# Interface variants of a minibinder against a WXG100 family protein

The target was a WXG100 family type VII secretion target from Micrococcaceae.

Target sequence: MNGEMLGASPEELRSLSGDFVRAAQLLSEARAALTAKINGPLQWHGPDSFFFLHAWNSSHAPTLQRAVEMLQSTSRSLLDQAAKQEQTSAH

Starting binder sequence: MEERSLKVRLFMSAVRLLAKLVRHPDEEENEETVIEEDDTEEERRFKRMPLRMRRNMSVGGVIETLLTILVEMIQSMVATAIAIINA

Co-folded model of the target and the binder:
């Protein structure tokens, strides 16, 4: 029997949901910090920074934003499932 | 349980590495290790141009690689969560 084949307890689901919230928060903070550095008053990479700045604004930052949203959505789904299982097994 | 916690720890480590690269783009370990422009006048010009190539990648390339890894880790974490919900 593999531990990952079947469900998790409501407590495990809430714990995993918390992990997803923390991951989303950390990623959101990293995106903000990177954006501030990349768009700062000085181009810290000289001429090559123009190419990276474009890639950051057009691709990398949107990708990170989408990832944050995915983590948050999954966190809510885990909480919803925990509530459903608690109703089934709780007194 | 521990396998899910390991994935989260690896993800957070990768995010910290990403933030470290941007915070210290010209001083990876210390402020004085990355740039040694006092060496020579002519080698400085050559070393600045290929400095990123010496590491096989520019800072932008390293960041792009880390982002790819992060996205894959997130997809794995989400897929695991969805499988648990549907079980």
């Amino acid at each position: 029997m593999n531990g990952e084949m079947l469900g998790a307890s409501p407590e495990e689901l809430r714990s995993l949901s918390g992990d997803f919230v923390r991951a989303a928060q950390l990623l959101s903070e990293a995106r903000a910090a990177l954006t501030a550095k990349i768009n700062g008053p000085l181009q810290w990479h000289g001429p090559d920074s123009f190419f990276f700045l474009h890639a950051w604004n057009s691709s990398h930052a949107p990708t990170l934003q989408r990832a944050v949203e995915m983590l948050q959505s999954t966190s809510r789904s885990l909480l919803d499932q925990a509530a459903k299982q608690e109703q089934t097994s709780a007194h | 349980m521990e396998e899910r916690s390991l994935k989260v720890r690896l993800f957070m480590s990768a995010v910290r590495l990403l933030a470290k690269l941007v915070r210290h783009p010209d001083e990876e370990e210390n402020e004085e290790t990355v740039i040694e422009e006092d060496d020579t006048e002519e080698e400085r010009r050559f070393k600045r141009m290929p400095l990123r190539m010496r590491r096989n990648m520019s800072v932008g390339g390293v960041i792009e690689t880390l982002l790819t890894i992060l996205v894959e880790m997130i997809q794995s974490m989400v897929a695991t969560a969805i499988a648990i919900i549907n079980a």

All structures and binding outcomes were computed, and none was measured.

## The contact faces of binder helices 1 and 3

Trial 1 introduced A19I and G60L into the starting design. Binder Ala19, in helix 1, had no persistent target contact, and Gly60, in helix 3, only grazed target Phe52. For this variant the predicted affinity improved, and it became the working design. Ile19 packed against target Glu29 and Ala30, and Leu60 against target Trp44, Ser49 and Phe52. Both larger side chains probably buried surface that had been left open, although their contributions were not separated.

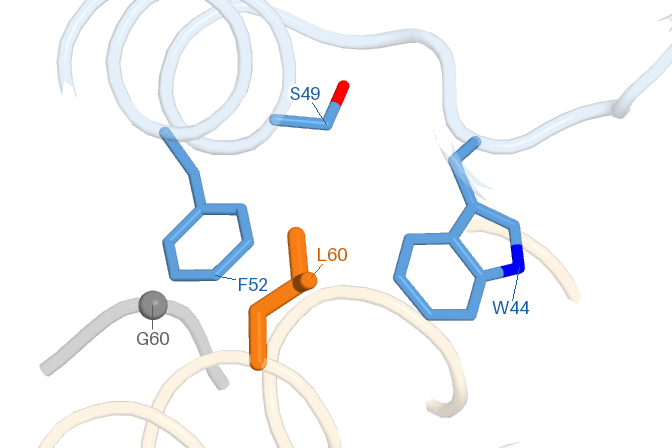
G60L beside target Trp44, Ser49 and Phe52, with the old residue in gray, the new side chain in orange and target residues in blue. In every panel, a dashed line is a polar contact in that particular model; some don't hold up in repeat predictions, and the text doesn't count them.

Trial 2 combined M12E and I85E. Binder Met12 lay against target Arg22, Ala23 and Leu26, and Ile85, near the end of helix 3, against target Ser77, Leu78 and Gln81. The prediction was a large loss in affinity, and the edits were dropped. No reliable complex could be modelled. Burying a carboxylate against target Leu78 was one plausible cause, but neither edit was isolated.

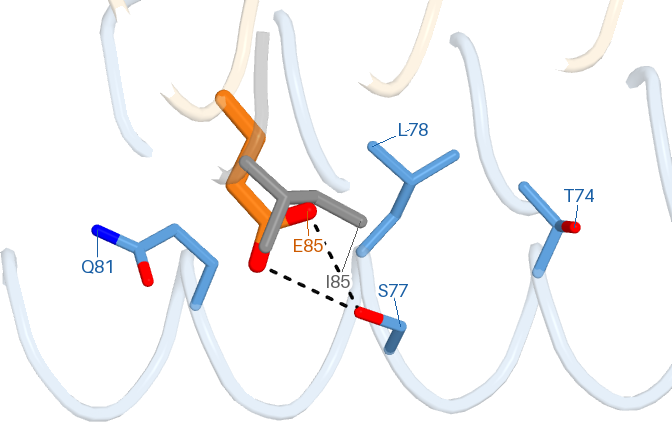
I85E with target Thr74, Ser77, Leu78 and Gln81.

Trial 3 made S5F, V22F, R23F and A87F. Binder Ser5 hydrogen-bonded to target Asp19, and Val22 sat among target Ala33, Leu34 and Lys37. Binder Arg23 and Ala87 merely brushed target Ala33 and Leu6, respectively. The set was predicted to strongly disfavor complex formation and was discarded. The binder could not be placed with confidence, so a lost hydrogen bond and crowding by the rings remained only possible explanations.

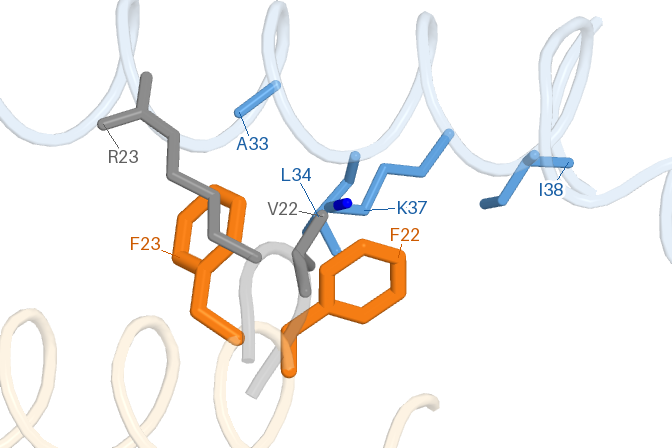
V22F and R23F with target Ala33, Leu34, Lys37 and Ile38.

Trial 4 paired N56R with I63A. Binder Asn56, in helix 2, made no consistent contact, whereas Ile63 packed against target Leu34, Trp44 and Phe52. With both edits, affinity was expected to fall sharply, and the working design was unchanged. The variant had no dependable binding geometry. Shortening the isoleucine may have left a cavity in this hydrophobic cluster, though the trial did not separate that from the added charge.

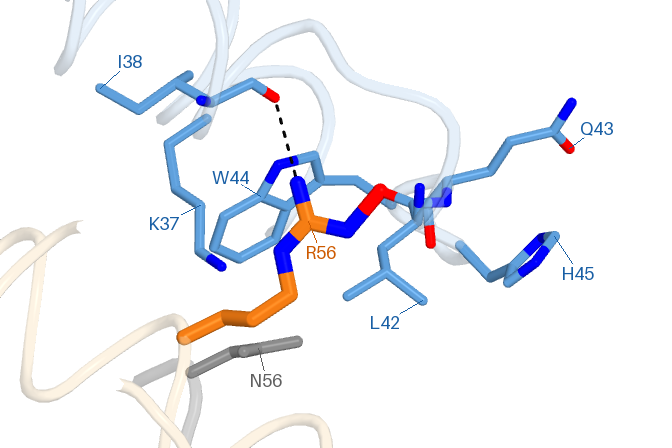
N56R with target Lys37, Gln43, Trp44 and His45.

Trial 5 tested L18A with L67M. Binder Leu18 lightly touched target Ala30, and Leu67 rested among target Trp56, His60 and Leu64. Introducing the pair greatly lowered predicted affinity, and both leucines were retained. No trustworthy model of the complex emerged. Methionine may have fitted that site less well than branched leucine, or alanine may have weakened the binder's own packing.

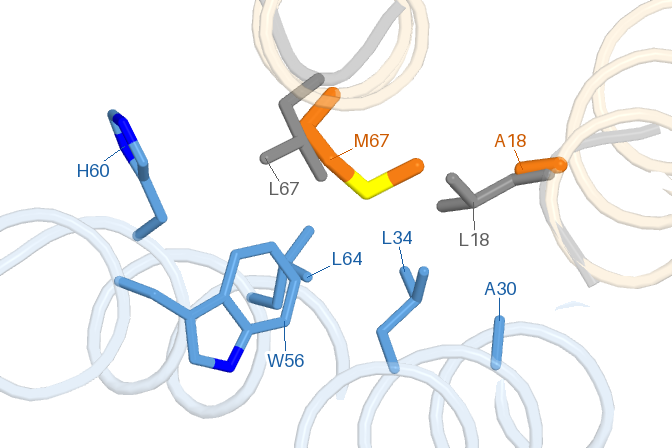
L67M and L18A with target Ala30, Leu34, Trp56, His60 and Leu64.

Trial 6 combined M12T and R23N. Binder Met12 covered target Arg22, Ala23 and Leu26, while binder Arg23 grazed target Ala33. For this variant the computed affinity declined steeply, and it was not kept. Thr12 retained only target Leu26, and Asn23 brushed target Lys37. Binder Ser5 lost its hydrogen bond to target Asp19, and binder Phe11 and Arg16 lost their packing on target Leu71 and Leu26, respectively. These scattered losses suggested that helix 1 as a whole was less well seated.

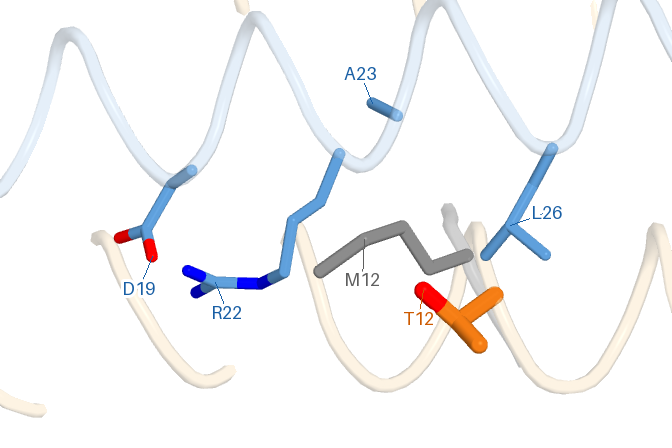
M12T with target Asp19, Arg22, Ala23 and Leu26.

## The binder's N-terminal region and the junction of helices 2 and 3

Trial 7 introduced R4A and S5K. Binder Arg4 scarcely reached target Leu16, and Ser5 hydrogen-bonded to target Asp19. The pair was predicted to favor complex formation and entered the working design. Ala4 packed on target Leu16, while Lys5 formed a salt bridge with target Asp19 and a hydrogen bond to target Ser15. Binder Met1 and Ile19 also gained packing on target Leu16 and Leu26, respectively. Charge pairing and a closer approach of the helix could each have contributed.

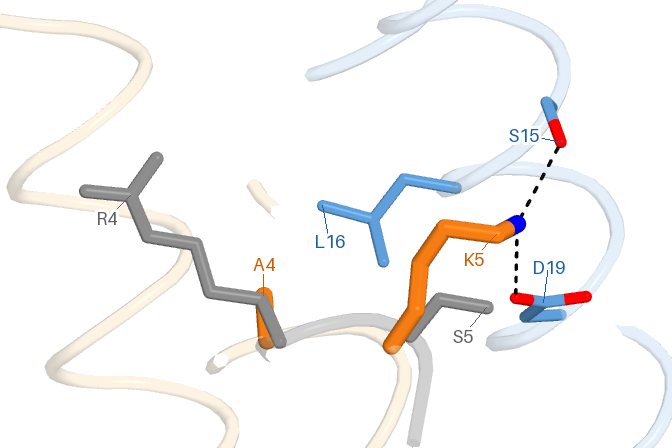
S5K and R4A with target Ser15, Leu16 and Asp19.

Trial 8 made N56G and G61A. In this working design binder Asn56 lay against target Trp44, while Gly61 had no lasting contact. The calculation indicated no real difference in affinity, and the edits were not adopted. Neither new residue engaged the target, and binder Leu18 lost its packing on target Ala30. The lost contacts therefore appeared to matter little.

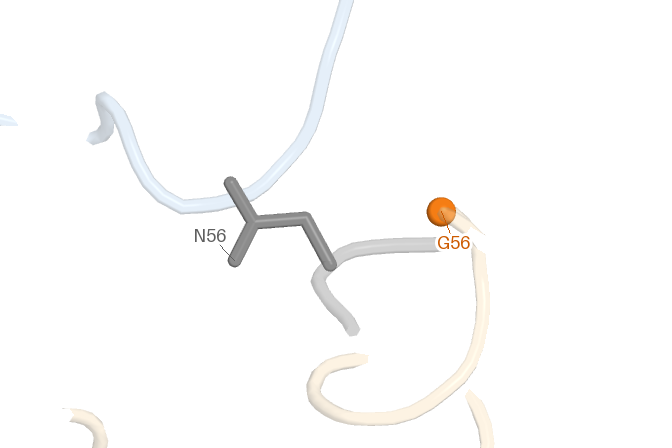
N56G, with the old binder laid onto the new pose and no target residue near enough to draw.

Trial 9 paired M12E with V15T. Binder Met12 contacted target Arg22, Ala23 and Leu26, and Val15 contacted target Leu26 and Leu27. With these edits, affinity was expected to hold steady, and the working design stayed as it was. Glu12 packed on target Arg22 and Leu26 and formed a salt bridge with the arginine, perhaps offsetting reduced packing. Thr15 kept only target Leu26, and binder Leu18 again lost target Ala30. Tolerance of M12E here pointed to I85E as the likelier liability in trial 2.

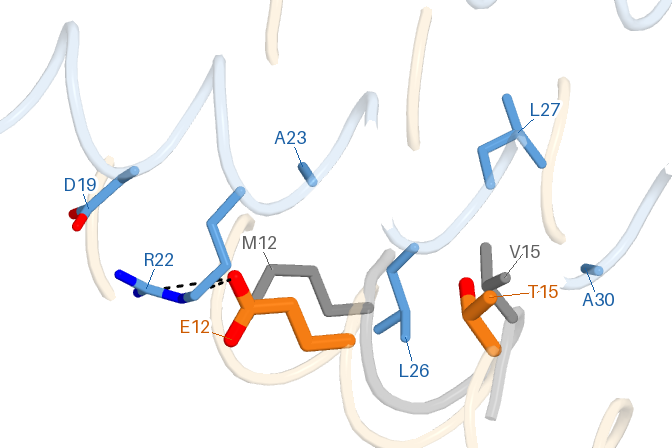
M12E and V15T with target Arg22, Ala23, Leu26 and Leu27.

## The C-terminal half of helix 3 and the start of helix 1

Trial 10 combined V15T with I74V. Binder Val15 lay on target Leu26 and Leu27, and Ile74 on target Leu71. Introducing both raised predicted affinity, and both were carried forward. Thr15 contacted only target Leu26, whereas Val74 reached target Ala67 as well as Leu71. Binder Val71 gained target Thr63, although binder Leu18 and Ile63 lost target Ala30 and Phe52, respectively. The smaller valine may have let helix 3 settle closer, but it was not tested alone.

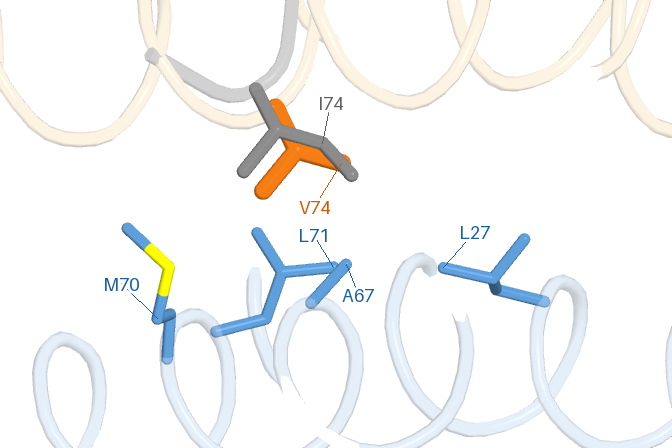
I74V with target Leu27, Ala67, Met70 and Leu71.

Trial 11 made F11A, L60P, A81L and I84M. Binder Phe11 packed on target Ala23, Leu27 and Leu71, Leu60 on target Trp44 and Phe52, and Ala81 on target Phe20 and Leu78. Binder Ile84 skimmed target Ala8, Leu13 and Leu16. For this variant the predicted affinity declined severely, and it was discarded. Its placement on the target was unresolved. Loss of the aromatic ring, a helix-distorting proline and crowding at position 81 were all plausible causes.

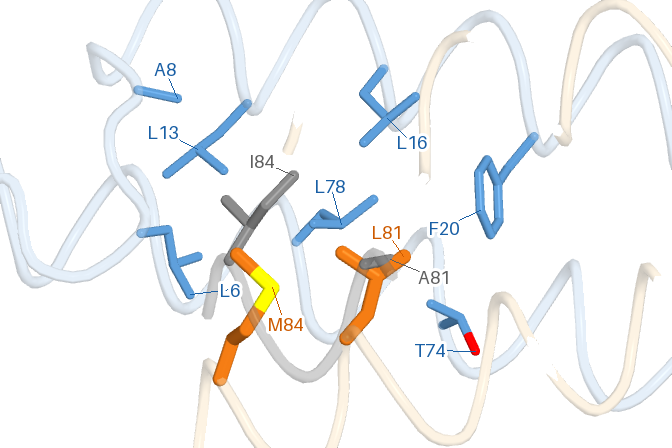
A81L and I84M with target Leu13, Leu16, Phe20, Thr74 and Leu78.

Trial 12 introduced A4S, R45K, P50Y and N56R. Binder Ala4 packed on target Leu16, while Arg45, Pro50 and Asn56, all in helix 2, had no stable contact at this stage. The prediction was a gain in affinity, and all four edits were kept. Ser4 stayed on target Leu16, and the other new residues remained off the interface. Binder Met1 gained target Leu13, and Ile63 recovered target Phe52, but contacts at the edited positions did not explain the result. The presence of N56R here made I63A the likelier cause of the loss in trial 4.

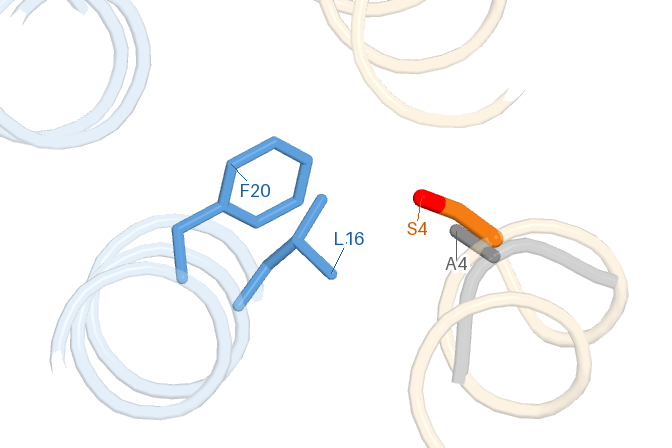
A4S with target Leu16 and Phe20.

## The surfaces around target Phe20, Leu26 and Phe52

Trial 13 tested M12H with M77A. Binder Met12 rested on target Arg22, Ala23 and Leu26, and Met77 on target Phe20. The pair was predicted to leave complex formation essentially unaffected and was not retained. His12 kept the methionine's partners, added target Asp19 and hydrogen-bonded to the backbone of target Asp19 and Ala23. Ala77 still reached target Phe20. Binder Arg23 gained packing on target Glu29, while Lys5 lost packing on target Leu16 and Asp19, so gains and losses may have cancelled.

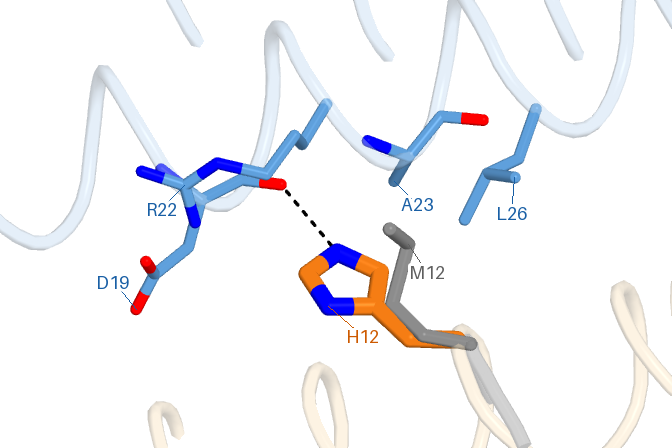
M12H with target Asp19, Arg22, Ala23 and Leu26.

Trial 14 combined Q75W and A81S. Binder Gln75 grazed target Met70, and Ala81 sat against target Phe20 and Leu78. With both edits, affinity was expected to stay level, and neither was adopted. Trp75 packed on target Met70, but Ser81 only brushed its target neighbors, and binder Lys5 lost the same packing as in trial 13. The added aromatic contact possibly balanced a looser fit near target Phe20.

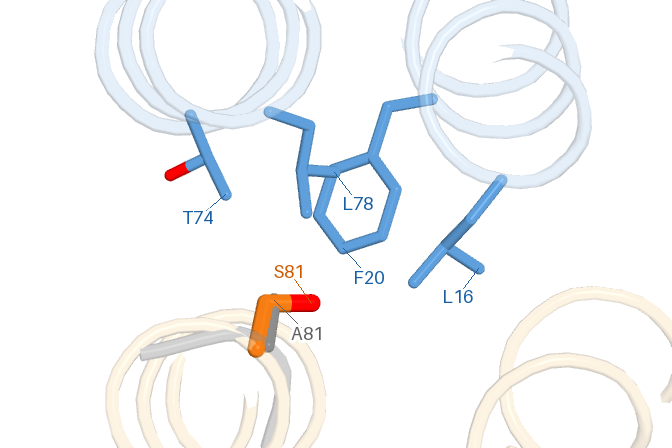
A81S with target Leu16, Phe20, Thr74 and Leu78.

Trial 15 made R16K and L60F. Binder Arg16 lay along target Leu26, and Leu60 contacted target Trp44, Asp48, Ser49 and Phe52. Introducing the pair kept predicted affinity about the same, and the working design was unchanged. Both replacements preserved those contacts, and binder Arg23 added packing on target Glu29. The site around target Trp44 apparently accepted either an aliphatic or an aromatic partner.

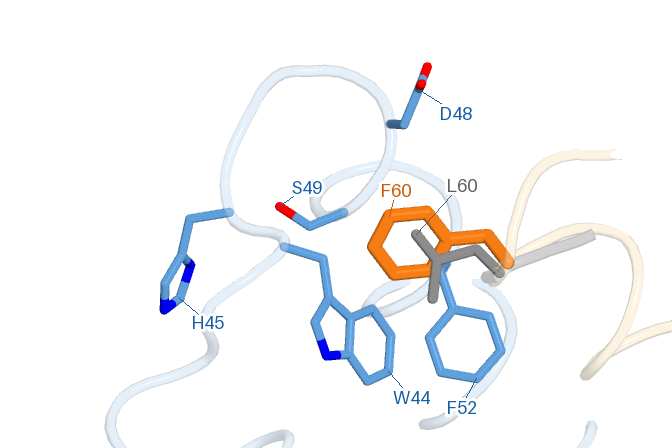
L60F with target Trp44, Asp48, Ser49 and Phe52.

Trial 16 introduced S4A, M12L, T65V and T80D. Binder Ser4 touched target Leu16, and Met12 touched target Arg22, Ala23 and Leu26; neither threonine made a regular contact. For this variant the computed affinity held steady, and it was set aside. Ala4 kept target Leu16, Leu12 gave up target Arg22, and Val65 and Asp80 stayed off the interface. Binder Lys5 again lost packing, and Phe11 lost target Leu71, with little apparent net cost.

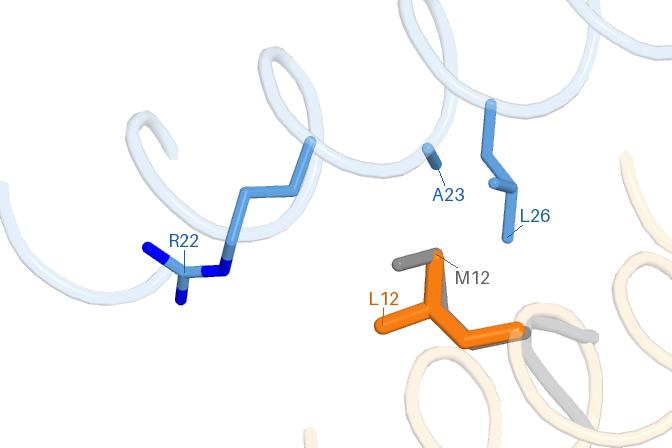
M12L with target Arg22, Ala23 and Leu26.

Trial 17 combined F11L, V22I, V74L and A81L. Binder Phe11 spanned target Ala23, Leu27 and Leu71, and Val22 met target Ala33, Leu34 and Lys37. Binder Val74 lay on target Ala67 and Leu71, and Ala81 on target Phe20 and Leu78. The prediction was a loss in affinity, and the edits were dropped. Leu11 only grazed target Ala23, Ile22 lost target Lys37, and Leu74 kept the valine's partners. Leu81 exchanged target Leu78 for Leu16 and Thr74. Binder Thr15 and Arg23 gained packing, while Lys5 and Ile85 lost some. The missing ring and the added bulk at position 81 were plausible causes, as in trial 11, but neither was isolated.

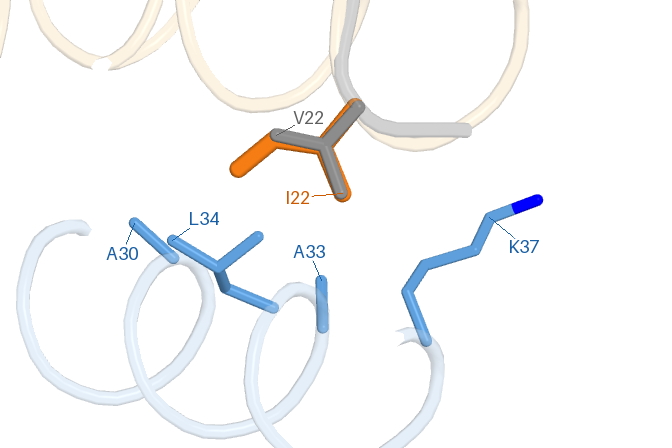
V22I with target Ala30, Ala33, Leu34 and Lys37.

Trial 18 paired M12E with R23K. Binder Met12 packed on target Arg22, Ala23 and Leu26, and binder Arg23 formed a salt bridge with target Glu29. The pair was predicted to have little effect on complex formation and was not kept. Glu12 contacted only target Leu26, Lys23 lost the salt bridge, and binder Pro25 gained target Trp44. The bridge thus seemed dispensable.

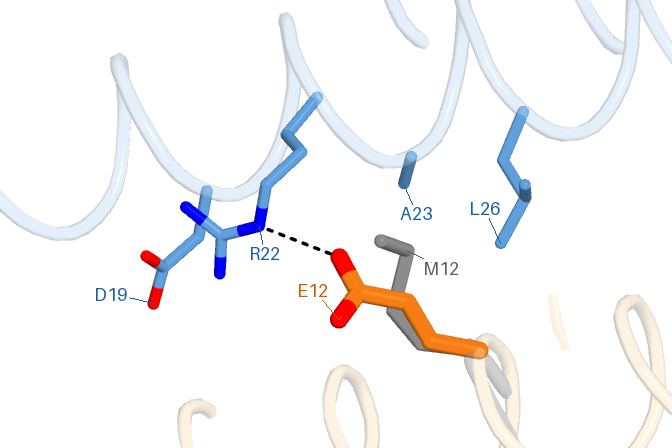
M12E with target Asp19, Arg22, Ala23 and Leu26.

## The whole interface

The best design was that of trial 12, which was predicted to bind far better than the start. It carried R4S, S5K, V15T, A19I, R45K, P50Y, N56R, G60L and I74V.

Final binder sequence: MEESKLKVRLFMSATRLLIKLVRHPDEEENEETVIEEDDTEEERKFKRMYLRMRRRMSVLGVIETLLTILVEMVQSMVATAIAIINA

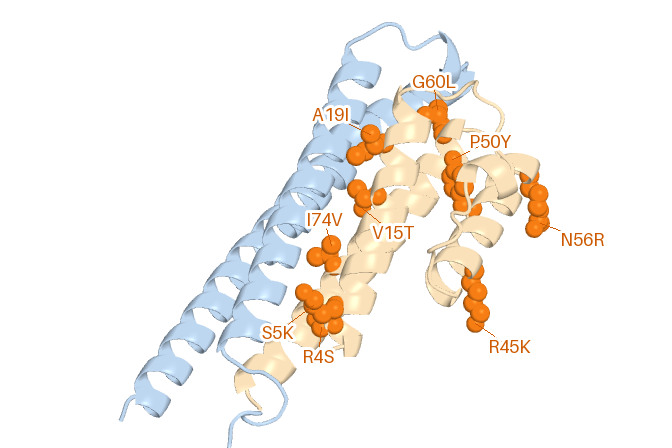
The final complex, with the target in pale blue, the binder in pale orange and side chains that differ from the start as orange spheres.

The predictions favored a largely hydrophobic face on binder helices 1 and 3, although edits always came in groups and preferences at single positions were inferred. That face rested on an aromatic ring at position 11, branched aliphatic side chains at 19, 63, 67 and 85, and leucine or phenylalanine at 60, against target Trp44 and Phe52. Compact residues were favored elsewhere, with valine at 22 and 74 and alanine or serine at 81. Near the N terminus, a small residue at 4 and lysine at 5 suited target Leu16 and Asp19. Position 12 accepted methionine, leucine, histidine or glutamate.

The predictions argued against combinations that shortened binder Phe11 or Ile63, placed proline at 60 or a negative charge at 85, or added bulk at 22 or 81. The pairs L18A with L67M and M12T with R23N were also strongly disfavored.